Researcher: The target is a YlmC/YmxH family sporulation protein from Paenisporosarcina, possibly just one domain of it. The site mixes hydrophobic strand residues with polar loops and charges of both signs. How can an antibody Fv cover the greasy parts while giving the polar groups partners to replace the water they lose?

Target sequence: MKFTDIQQKEFIEASDGRMLGFVNDARISKENGTIESFFLAEPKKMLELFSGNRPTIVIRLSDIKVIGKDVVIVQSRGSEQG

Starting Fv: VH: QVQLVQSGAEVKKPGASVKVSCKASGYISTINAAHWVRQAPGQGLEWMGNIIPSVGYVNYAEKFKNRVTMTRDTSISTAYMELSRLRSDDTAVYYCARANNQGALEYWGQGTLVTVSS VL: DIVMTQSPLSLPVTPGEPASISCRSSQNLLSFGEDYSLEWYLQKPGQSPQLLIYKASTRASGVPDRFSGSGSGTDFTLKISRVEAEDVGVYYCFQQLKVPHTFGQGTKVEIK

A model of the two together, with the target as the first chain:
Amino acid sequence: MKFTDIQQKEFIEASDGRMLGFVNDARISKENGTIESFFLAEPKKMLELFSGNRPTIVIRLSDIKVIGKDVVIVQSRGSEQG
Amino acid sequence: QVQLVQSGAEVKKPGASVKVSCKASGYISTINAAHWVRQAPGQGLEWMGNIIPSVGYVNYAEKFKNRVTMTRDTSISTAYMELSRLRSDDTAVYYCARANNQGALEYWGQGTLVTVSS
Amino acid sequence: DIVMTQSPLSLPVTPGEPASISCRSSQNLLSFGEDYSLEWYLQKPGQSPQLLIYKASTRASGVPDRFSGSGSGTDFTLKISRVEAEDVGVYYCFQQLKVPHTFGQGTKVEIK
């Protein structure tokens, strides 16, 4: 899977199904060159126009539960099934 | 305008199963979760579980995990909840609800009364 | 499980007066994006529940501005600035941070 492939997928919170956004950046380990996390953002054009600063959502790879065709299901660090 | 229409009331004996349907008219994304919430007579609301229709990802409350199955048919915009091994304390109105993009339960069905009596 | 505790459980009101409902969670409800996974629902007599507030403080579409939500961490409040006769019913807080998602016990608002 290419990075550009995952950038096309919408990230969804597993517990409630809320939309979290799309990958626009990644954190890479200096020690071994692996991806440690993704950074999600909402569309940037609205931020430029309305000067709203929202916290960047950080998704660790261990938060990923399902990678589908059009979506990625992630679980909040404070949420578990069962 | 989104409307959720649930299947009709049911009367069941203990030990039986019930399957409630919830059909959406109007547009709801298959990413938006479908939730099931029940309310026993004179009681509060109790969340049972949900499903994300696009991928079939489910979350069940542990209380129901061994007795409930939540499914969907996206081709007809319908979610289903099946509860097995019914007991008299499963008598309740069963609501479906659909989440908005923020995960909140914005759309609710009319409720389905399930009565379990011997 | 996260326990949601509402206070009061019964709230008789006079139309035109303010009302306030407290909801406390057994755990902090902070989620992704610094949002609180806390919602308020109203169930009017004989009706299905309806969404009032999500993310602790955001009003749902079509909800009058006399309704407001506030709070953070584990303490949340729903306020009605001027109660109207159509506001009677049972109010529930609801958390979606952890499975199982849980409602408060409900607060019955009625005209005295």

Modeller: The structures here are computed, and so is every effect on binding; nothing is measured. HC and LC mark the antibody's heavy and light chains, and numbering is sequential along each chain. Initially, HC loops lie against target Ile12, Met19, Val71 and Ile73, while LC loops meet target Ser15, Asp16, Arg18 and a patch around Leu20. Each step is compared with the parent sequence, the best design so far.

Researcher: What happens with alanine in place of LC Ser37, in CDR-L1?

Modeller: The modelled interaction is about the same. Serine only grazes target Asp16, and alanine makes no steady contact, so there seems little to lose. HC Ile52 picks up target Gly17, but the parent sequence stands.

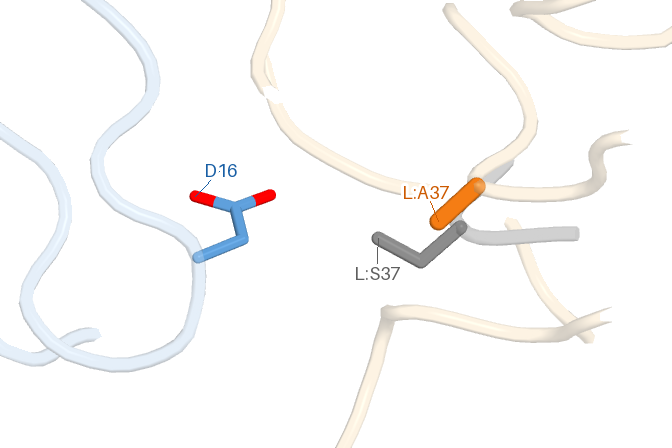
Alanine in place of LC Ser37 near target Asp16, with the old side chain gray, the new one orange and target residues blue. These views use one predicted model apiece and draw its polar contacts as dashes; a bond that most other predictions lack is treated as absent in the text.

Researcher: And serine in place of LC Phe32, in the same loop?

Modeller: There is no clear predicted change, so phenylalanine stays. It lies against a broad patch including target Leu20, Ile57 and Ile59, and its backbone hydrogen-bonds to target Arg18. Serine instead hydrogen-bonds to target Ser76 and touches Gly78, while the salt bridge from LC Asp35 to target Arg18 disappears. The contacts don't explain why giving up so much costs so little.

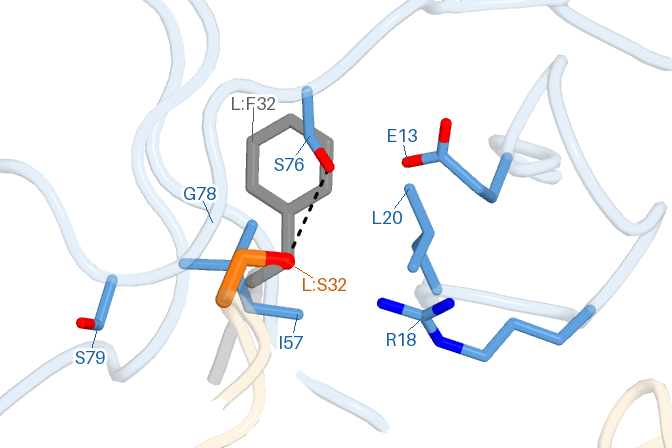
Serine in place of LC Phe32, with target Arg18, Leu20, Ile57, Ser76 and Gly78.

Researcher: What about arginine in place of HC Asn101, in CDR-H3?

Modeller: That gives a predicted gain. Asparagine rests against target Met19 and shares a backbone-to-backbone hydrogen bond with it. Arginine preserves both and adds a salt bridge to target Glu10. Its long, positively charged side chain probably supplies the reach and charge that asparagine lacks. HC Arg101 joins the parent sequence.

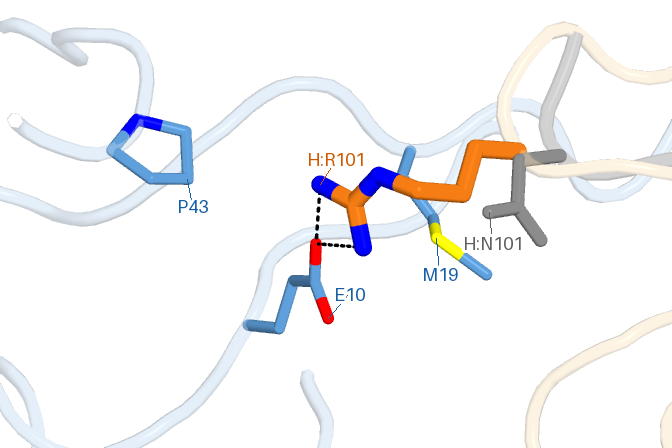
Arginine in place of HC Asn101, with target Glu10, Met19 and Pro43.

Researcher: How does isoleucine in place of LC Leu97, in CDR-L3, fare?

Modeller: Predicted binding holds level. Leucine brushes target Ser15, whereas isoleucine sits against target Gly78. Elsewhere, HC His35 meets target Asp16 and HC Tyr57 hydrogen-bonds to target Gln75. These additions bring no evident advantage, and leucine remains.

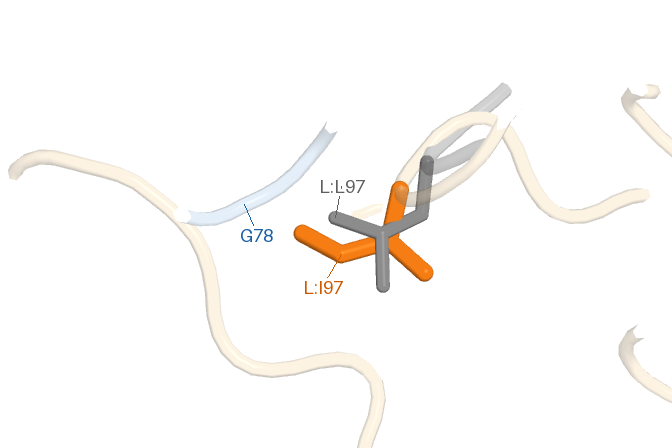
Isoleucine in place of LC Leu97, beside target Gly78.

Researcher: What does proline in place of HC Arg101 do?

Modeller: The modelled interaction gets weaker. Proline retains the contact and backbone hydrogen bond with target Met19, but cannot form the salt bridge to target Glu10. HC Ile52 also loses target Ile73, and small gains elsewhere do not compensate. Since asparagine and proline both trail arginine, the charge pair is the likeliest difference, though proline's rigidity may also matter. Arginine is kept.

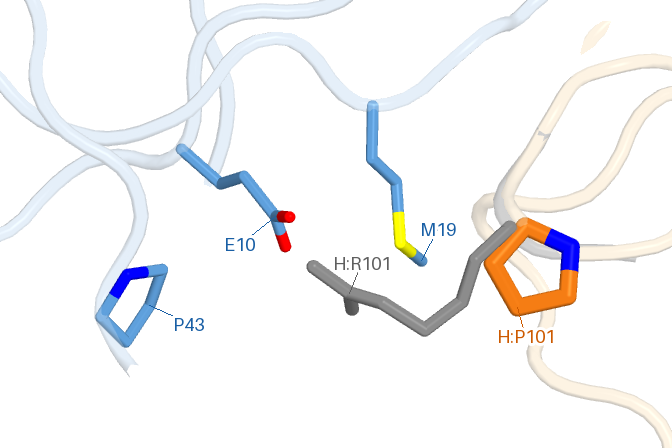
Proline in place of HC Arg101, with target Glu10, Met19 and Pro43.

Researcher: And serine in place of HC Ile31, in CDR-H1?

Modeller: The prediction hardly moves. Isoleucine nestles against target Met19 and Val71, while the smaller serine only skims these and target Ile12 and Gly17. That hydrophobic contact apparently contributes little on its own. The parent sequence keeps isoleucine.

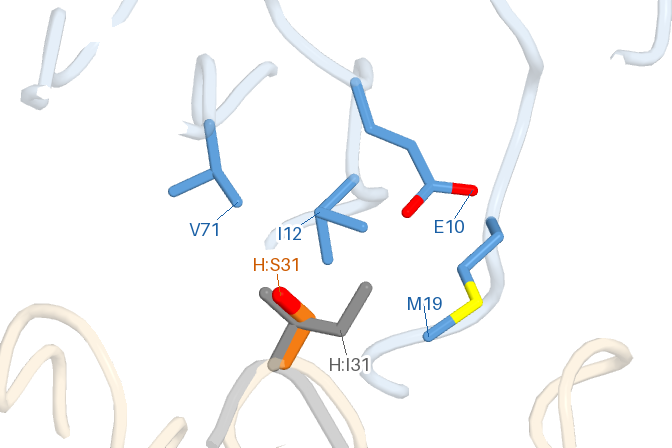
Serine in place of HC Ile31, with target Ile12, Met19 and Val71.

Researcher: What follows from methionine in place of HC Val55, in CDR-H2?

Modeller: Neither a gain nor a loss is predicted. Valine already touches target Val66, Val71 and Ile73, and methionine extends that to Gly68. Both suit a hydrophobic strand surface, and the added reach may be offset by the cost of ordering a flexible side chain. Valine stays.

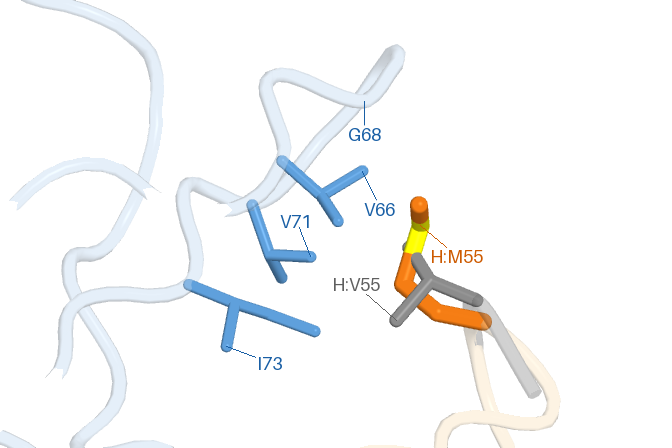
Methionine in place of HC Val55, with target Val66, Gly68, Val71 and Ile73.

Researcher: How about glutamate in place of HC Tyr57, also in CDR-H2?

Modeller: The result is a predicted loss. Tyrosine spreads across target Ala14, Lys65, Val66 and Ile73. Glutamate forms a salt bridge with target Lys65 but lets go of the others. A charge pair that must compete with water probably cannot repay the loss of the ring's hydrophobic coverage, so tyrosine is retained.

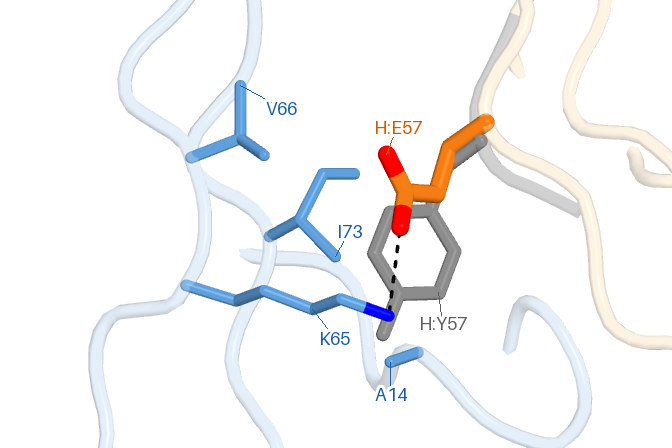
Glutamate in place of HC Tyr57, with target Ala14, Lys65, Val66 and Ile73.

Researcher: What about glutamate in place of LC Asp35, in CDR-L1?

Modeller: Modelled binding is essentially unchanged. Either acid forms a salt bridge with target Arg18, whose flexible side chain can presumably accommodate the extra length. Aspartate remains in the parent sequence.

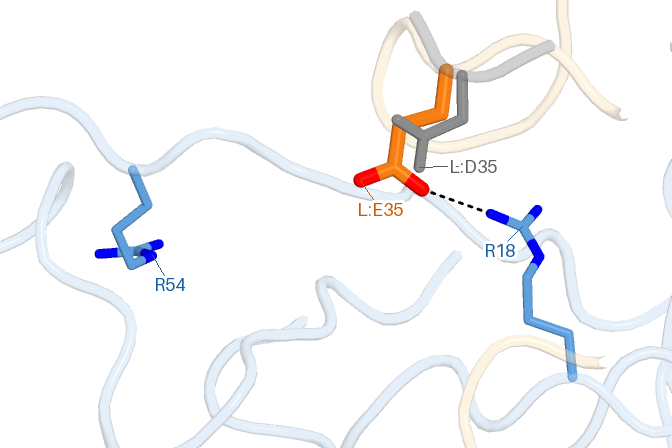
Glutamate in place of LC Asp35, with target Arg18 and Arg54.

Researcher: And proline in place of LC Phe32?

Modeller: This comes out about even in the prediction. Phenylalanine's backbone hydrogen bond to target Arg18 and its contacts with Leu20, Ile57 and Ser76 give way to a proline contact with target Arg77. Meanwhile the LC Gln96 backbone hydrogen-bonds to target Arg77, and LC Lys98 meets target Gly78. As with serine, alternative contacts with that target loop may compensate. The replacement is not adopted.

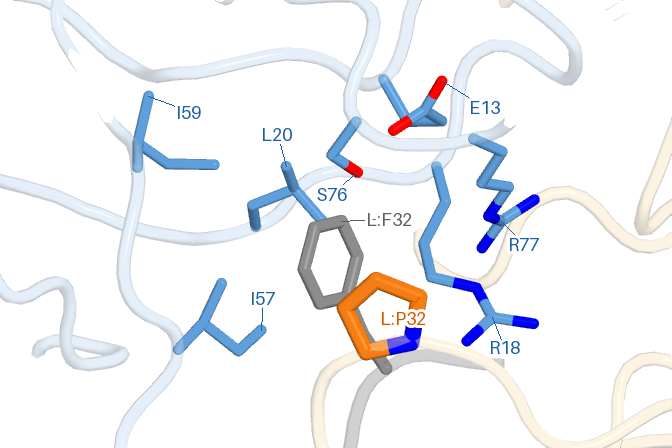
Proline in place of LC Phe32, with target Arg18, Leu20, Ile57, Ser76 and Arg77.

Researcher: What happens with tyrosine in place of LC Asp35?

Modeller: The modelled interaction is no stronger or weaker to speak of. The salt bridge to target Arg18 goes, and tyrosine lies against that arginine instead. Aromatic rings can pair well with arginine, so this may be a fair exchange, or the position may simply matter little. Aspartate stays.

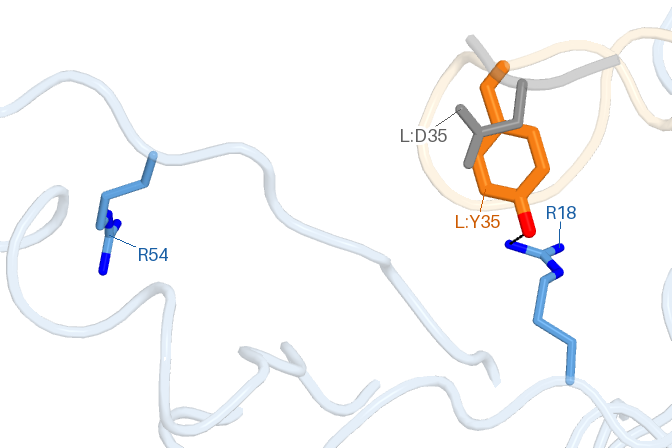
Tyrosine in place of LC Asp35, with target Arg18 and Arg54.

Researcher: How does histidine in place of LC Gln96, in CDR-L3, turn out?

Modeller: The modelled interaction gets stronger. Glutamine touches target Asp16, while histidine both touches it and hydrogen-bonds to it. LC His101 also comes against that aspartate. The rigid ring plausibly holds a donor where the carboxylate can use it. LC His96 is carried forward alongside HC Arg101.

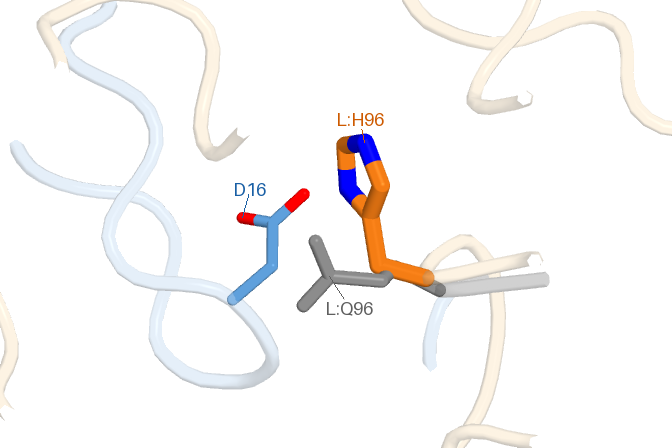
Histidine in place of LC Gln96, beside target Asp16.

Researcher: And tyrosine in place of LC Ser31, in CDR-L1?

Modeller: A gain is predicted. Serine offers a hydrogen bond to target Arg18. Tyrosine hydrogen-bonds to target Glu13 and Ser76 and fits against Glu13, Arg18, Leu20 and Gly78. Its neighbour LC Phe32 gives up target Leu20 and meets Arg77, while LC Asn28 gains contact and a backbone hydrogen bond with target Gln81. A ring tipped with a hydroxyl seems well suited to this partly greasy, partly polar surface. LC Tyr31 enters the parent sequence.

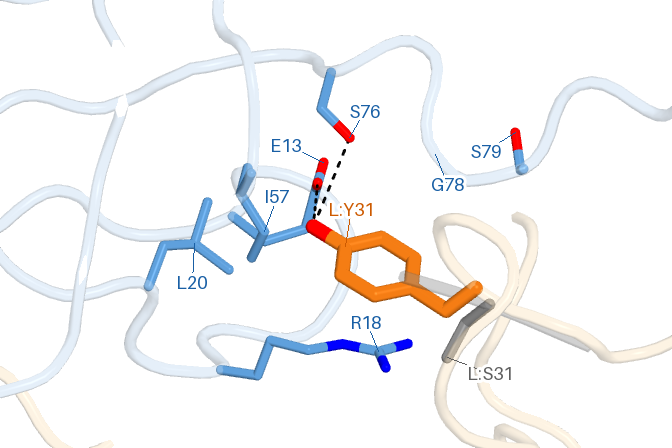
Tyrosine in place of LC Ser31, with target Glu13, Arg18, Leu20, Ser76 and Gly78.

Researcher: With this parent sequence, what does isoleucine in place of LC Leu97 do?

Modeller: Once again, predicted binding is about the same. Leucine now rests against target Ser79, and isoleucine does likewise, although LC Asn28 loses its packing with target Gln81. The branching of the side chain seems unimportant here, and leucine is kept.

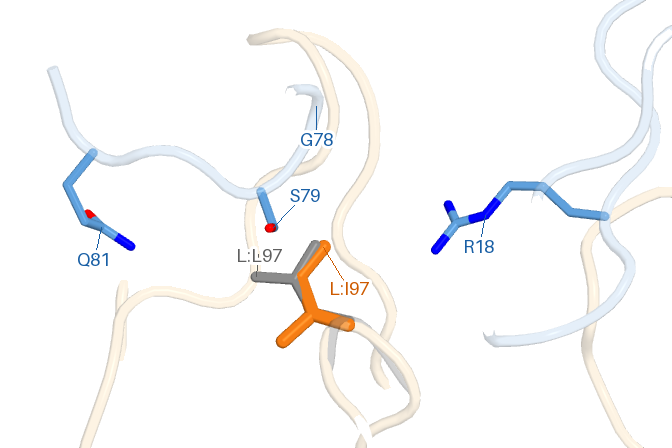
Isoleucine in place of LC Leu97, with target Gly78, Ser79 and Gln81.

Researcher: What about glycine in place of LC Leu97?

Modeller: No appreciable shift is predicted. Glycine exchanges leucine's contact with target Ser79 for a backbone hydrogen bond to it. LC Tyr31 loses its hydrogen bond to target Ser76, and LC Phe32 and Lys98 part from target Arg77 and Ser79, respectively. These loop contacts look individually dispensable. The parent sequence is unaltered.

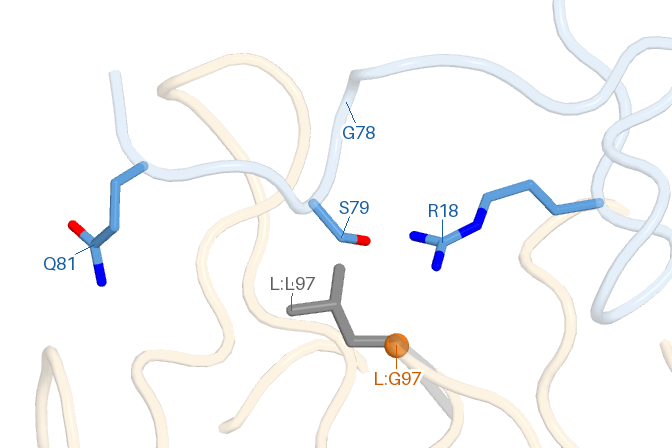
Glycine in place of LC Leu97, with target Gly78, Ser79 and Gln81.

Researcher: And tyrosine in place of HC Asn32, in CDR-H1?

Modeller: The modelled strength stays much as it is. Tyrosine settles against target Met19, which asparagine scarcely reaches, while LC Asn28 loses its backbone hydrogen bond to target Gln81. HC Ile31 and Arg101 already contact that methionine, so more coverage may add little. Asparagine remains.

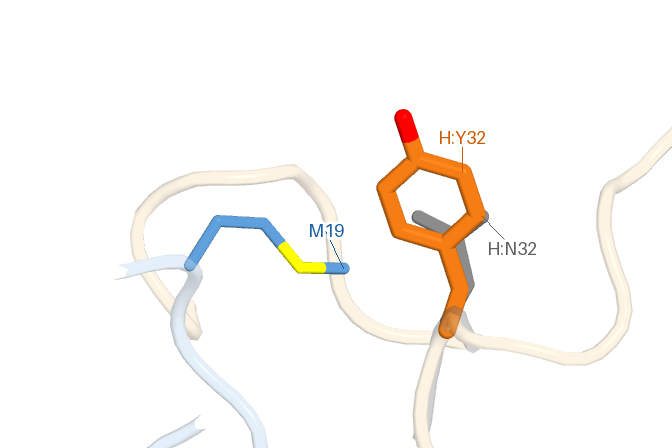
Tyrosine in place of HC Asn32, beside target Met19.

Researcher: How does tryptophan in place of HC Val55 fare?

Modeller: It leaves predicted binding roughly where it is. Valine touches target Val66 and Ile73 in this parent sequence, and tryptophan keeps only Val66. HC Ile52 gains target Ile12, and the backbone hydrogen bond to target Gln81 passes from LC Asn28 to LC Leu30. As with methionine, extra bulk appears tolerated but unrewarded, so valine stays.

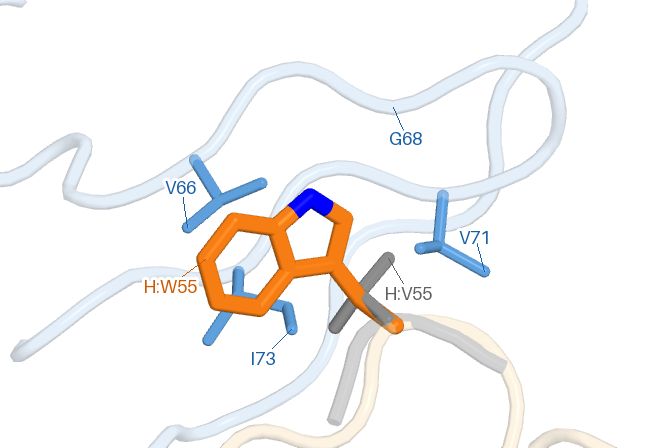
Tryptophan in place of HC Val55, with target Val66, Gly68, Val71 and Ile73.

Researcher: Which design is best overall?

Modeller: The one combining HC Arg101, LC His96 and LC Tyr31. It shows a large predicted gain over the start, and its interface is modelled with confidence.

Final Fv: VH: QVQLVQSGAEVKKPGASVKVSCKASGYISTINAAHWVRQAPGQGLEWMGNIIPSVGYVNYAEKFKNRVTMTRDTSISTAYMELSRLRSDDTAVYYCARANRQGALEYWGQGTLVTVSS VL: DIVMTQSPLSLPVTPGEPASISCRSSQNLLYFGEDYSLEWYLQKPGQSPQLLIYKASTRASGVPDRFSGSGSGTDFTLKISRVEAEDVGVYYCFQHLKVPHTFGQGTKVEIK

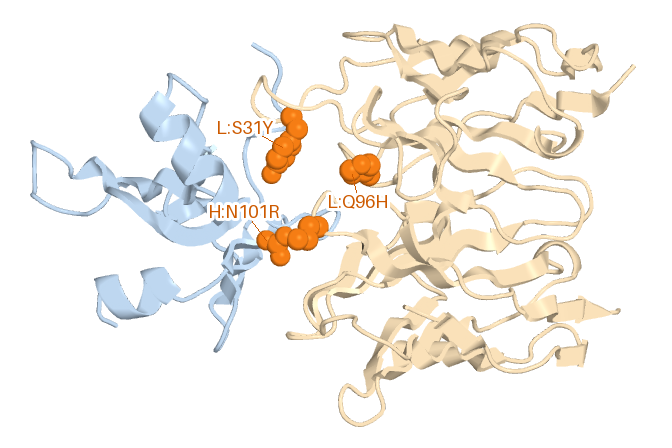
The final complex, with the target pale blue, the binder pale orange and the side chains that differ from the start as orange spheres.

Researcher: So what does this target want from a binder?

Modeller: The predictions favor side chains that add a polar partner while maintaining close packing. That means a long positive residue at HC 101 to reach target Glu10 beside Met19, a hydrogen-bonding histidine at LC 96 for target Asp16, and tyrosine at LC 31 to cover target Arg18 and Leu20 while bonding to Glu13. They also favor keeping the aromatic ring at HC 57 over target Ala14, Lys65 and Ile73. HC Asn50, HC Asn59 and LC His101 hydrogen-bond to the backbone of target Ala14 or Ser15, though their importance is untested.

The replacements tried at HC 31, 32 and 55 and at LC 32, 35, 37 and 97 make little predicted difference, so added bulk or contact alone is not enough. What the predictions advise against is giving up the positive charge at HC 101, or trading the broad coverage of HC Tyr57 for an isolated salt bridge.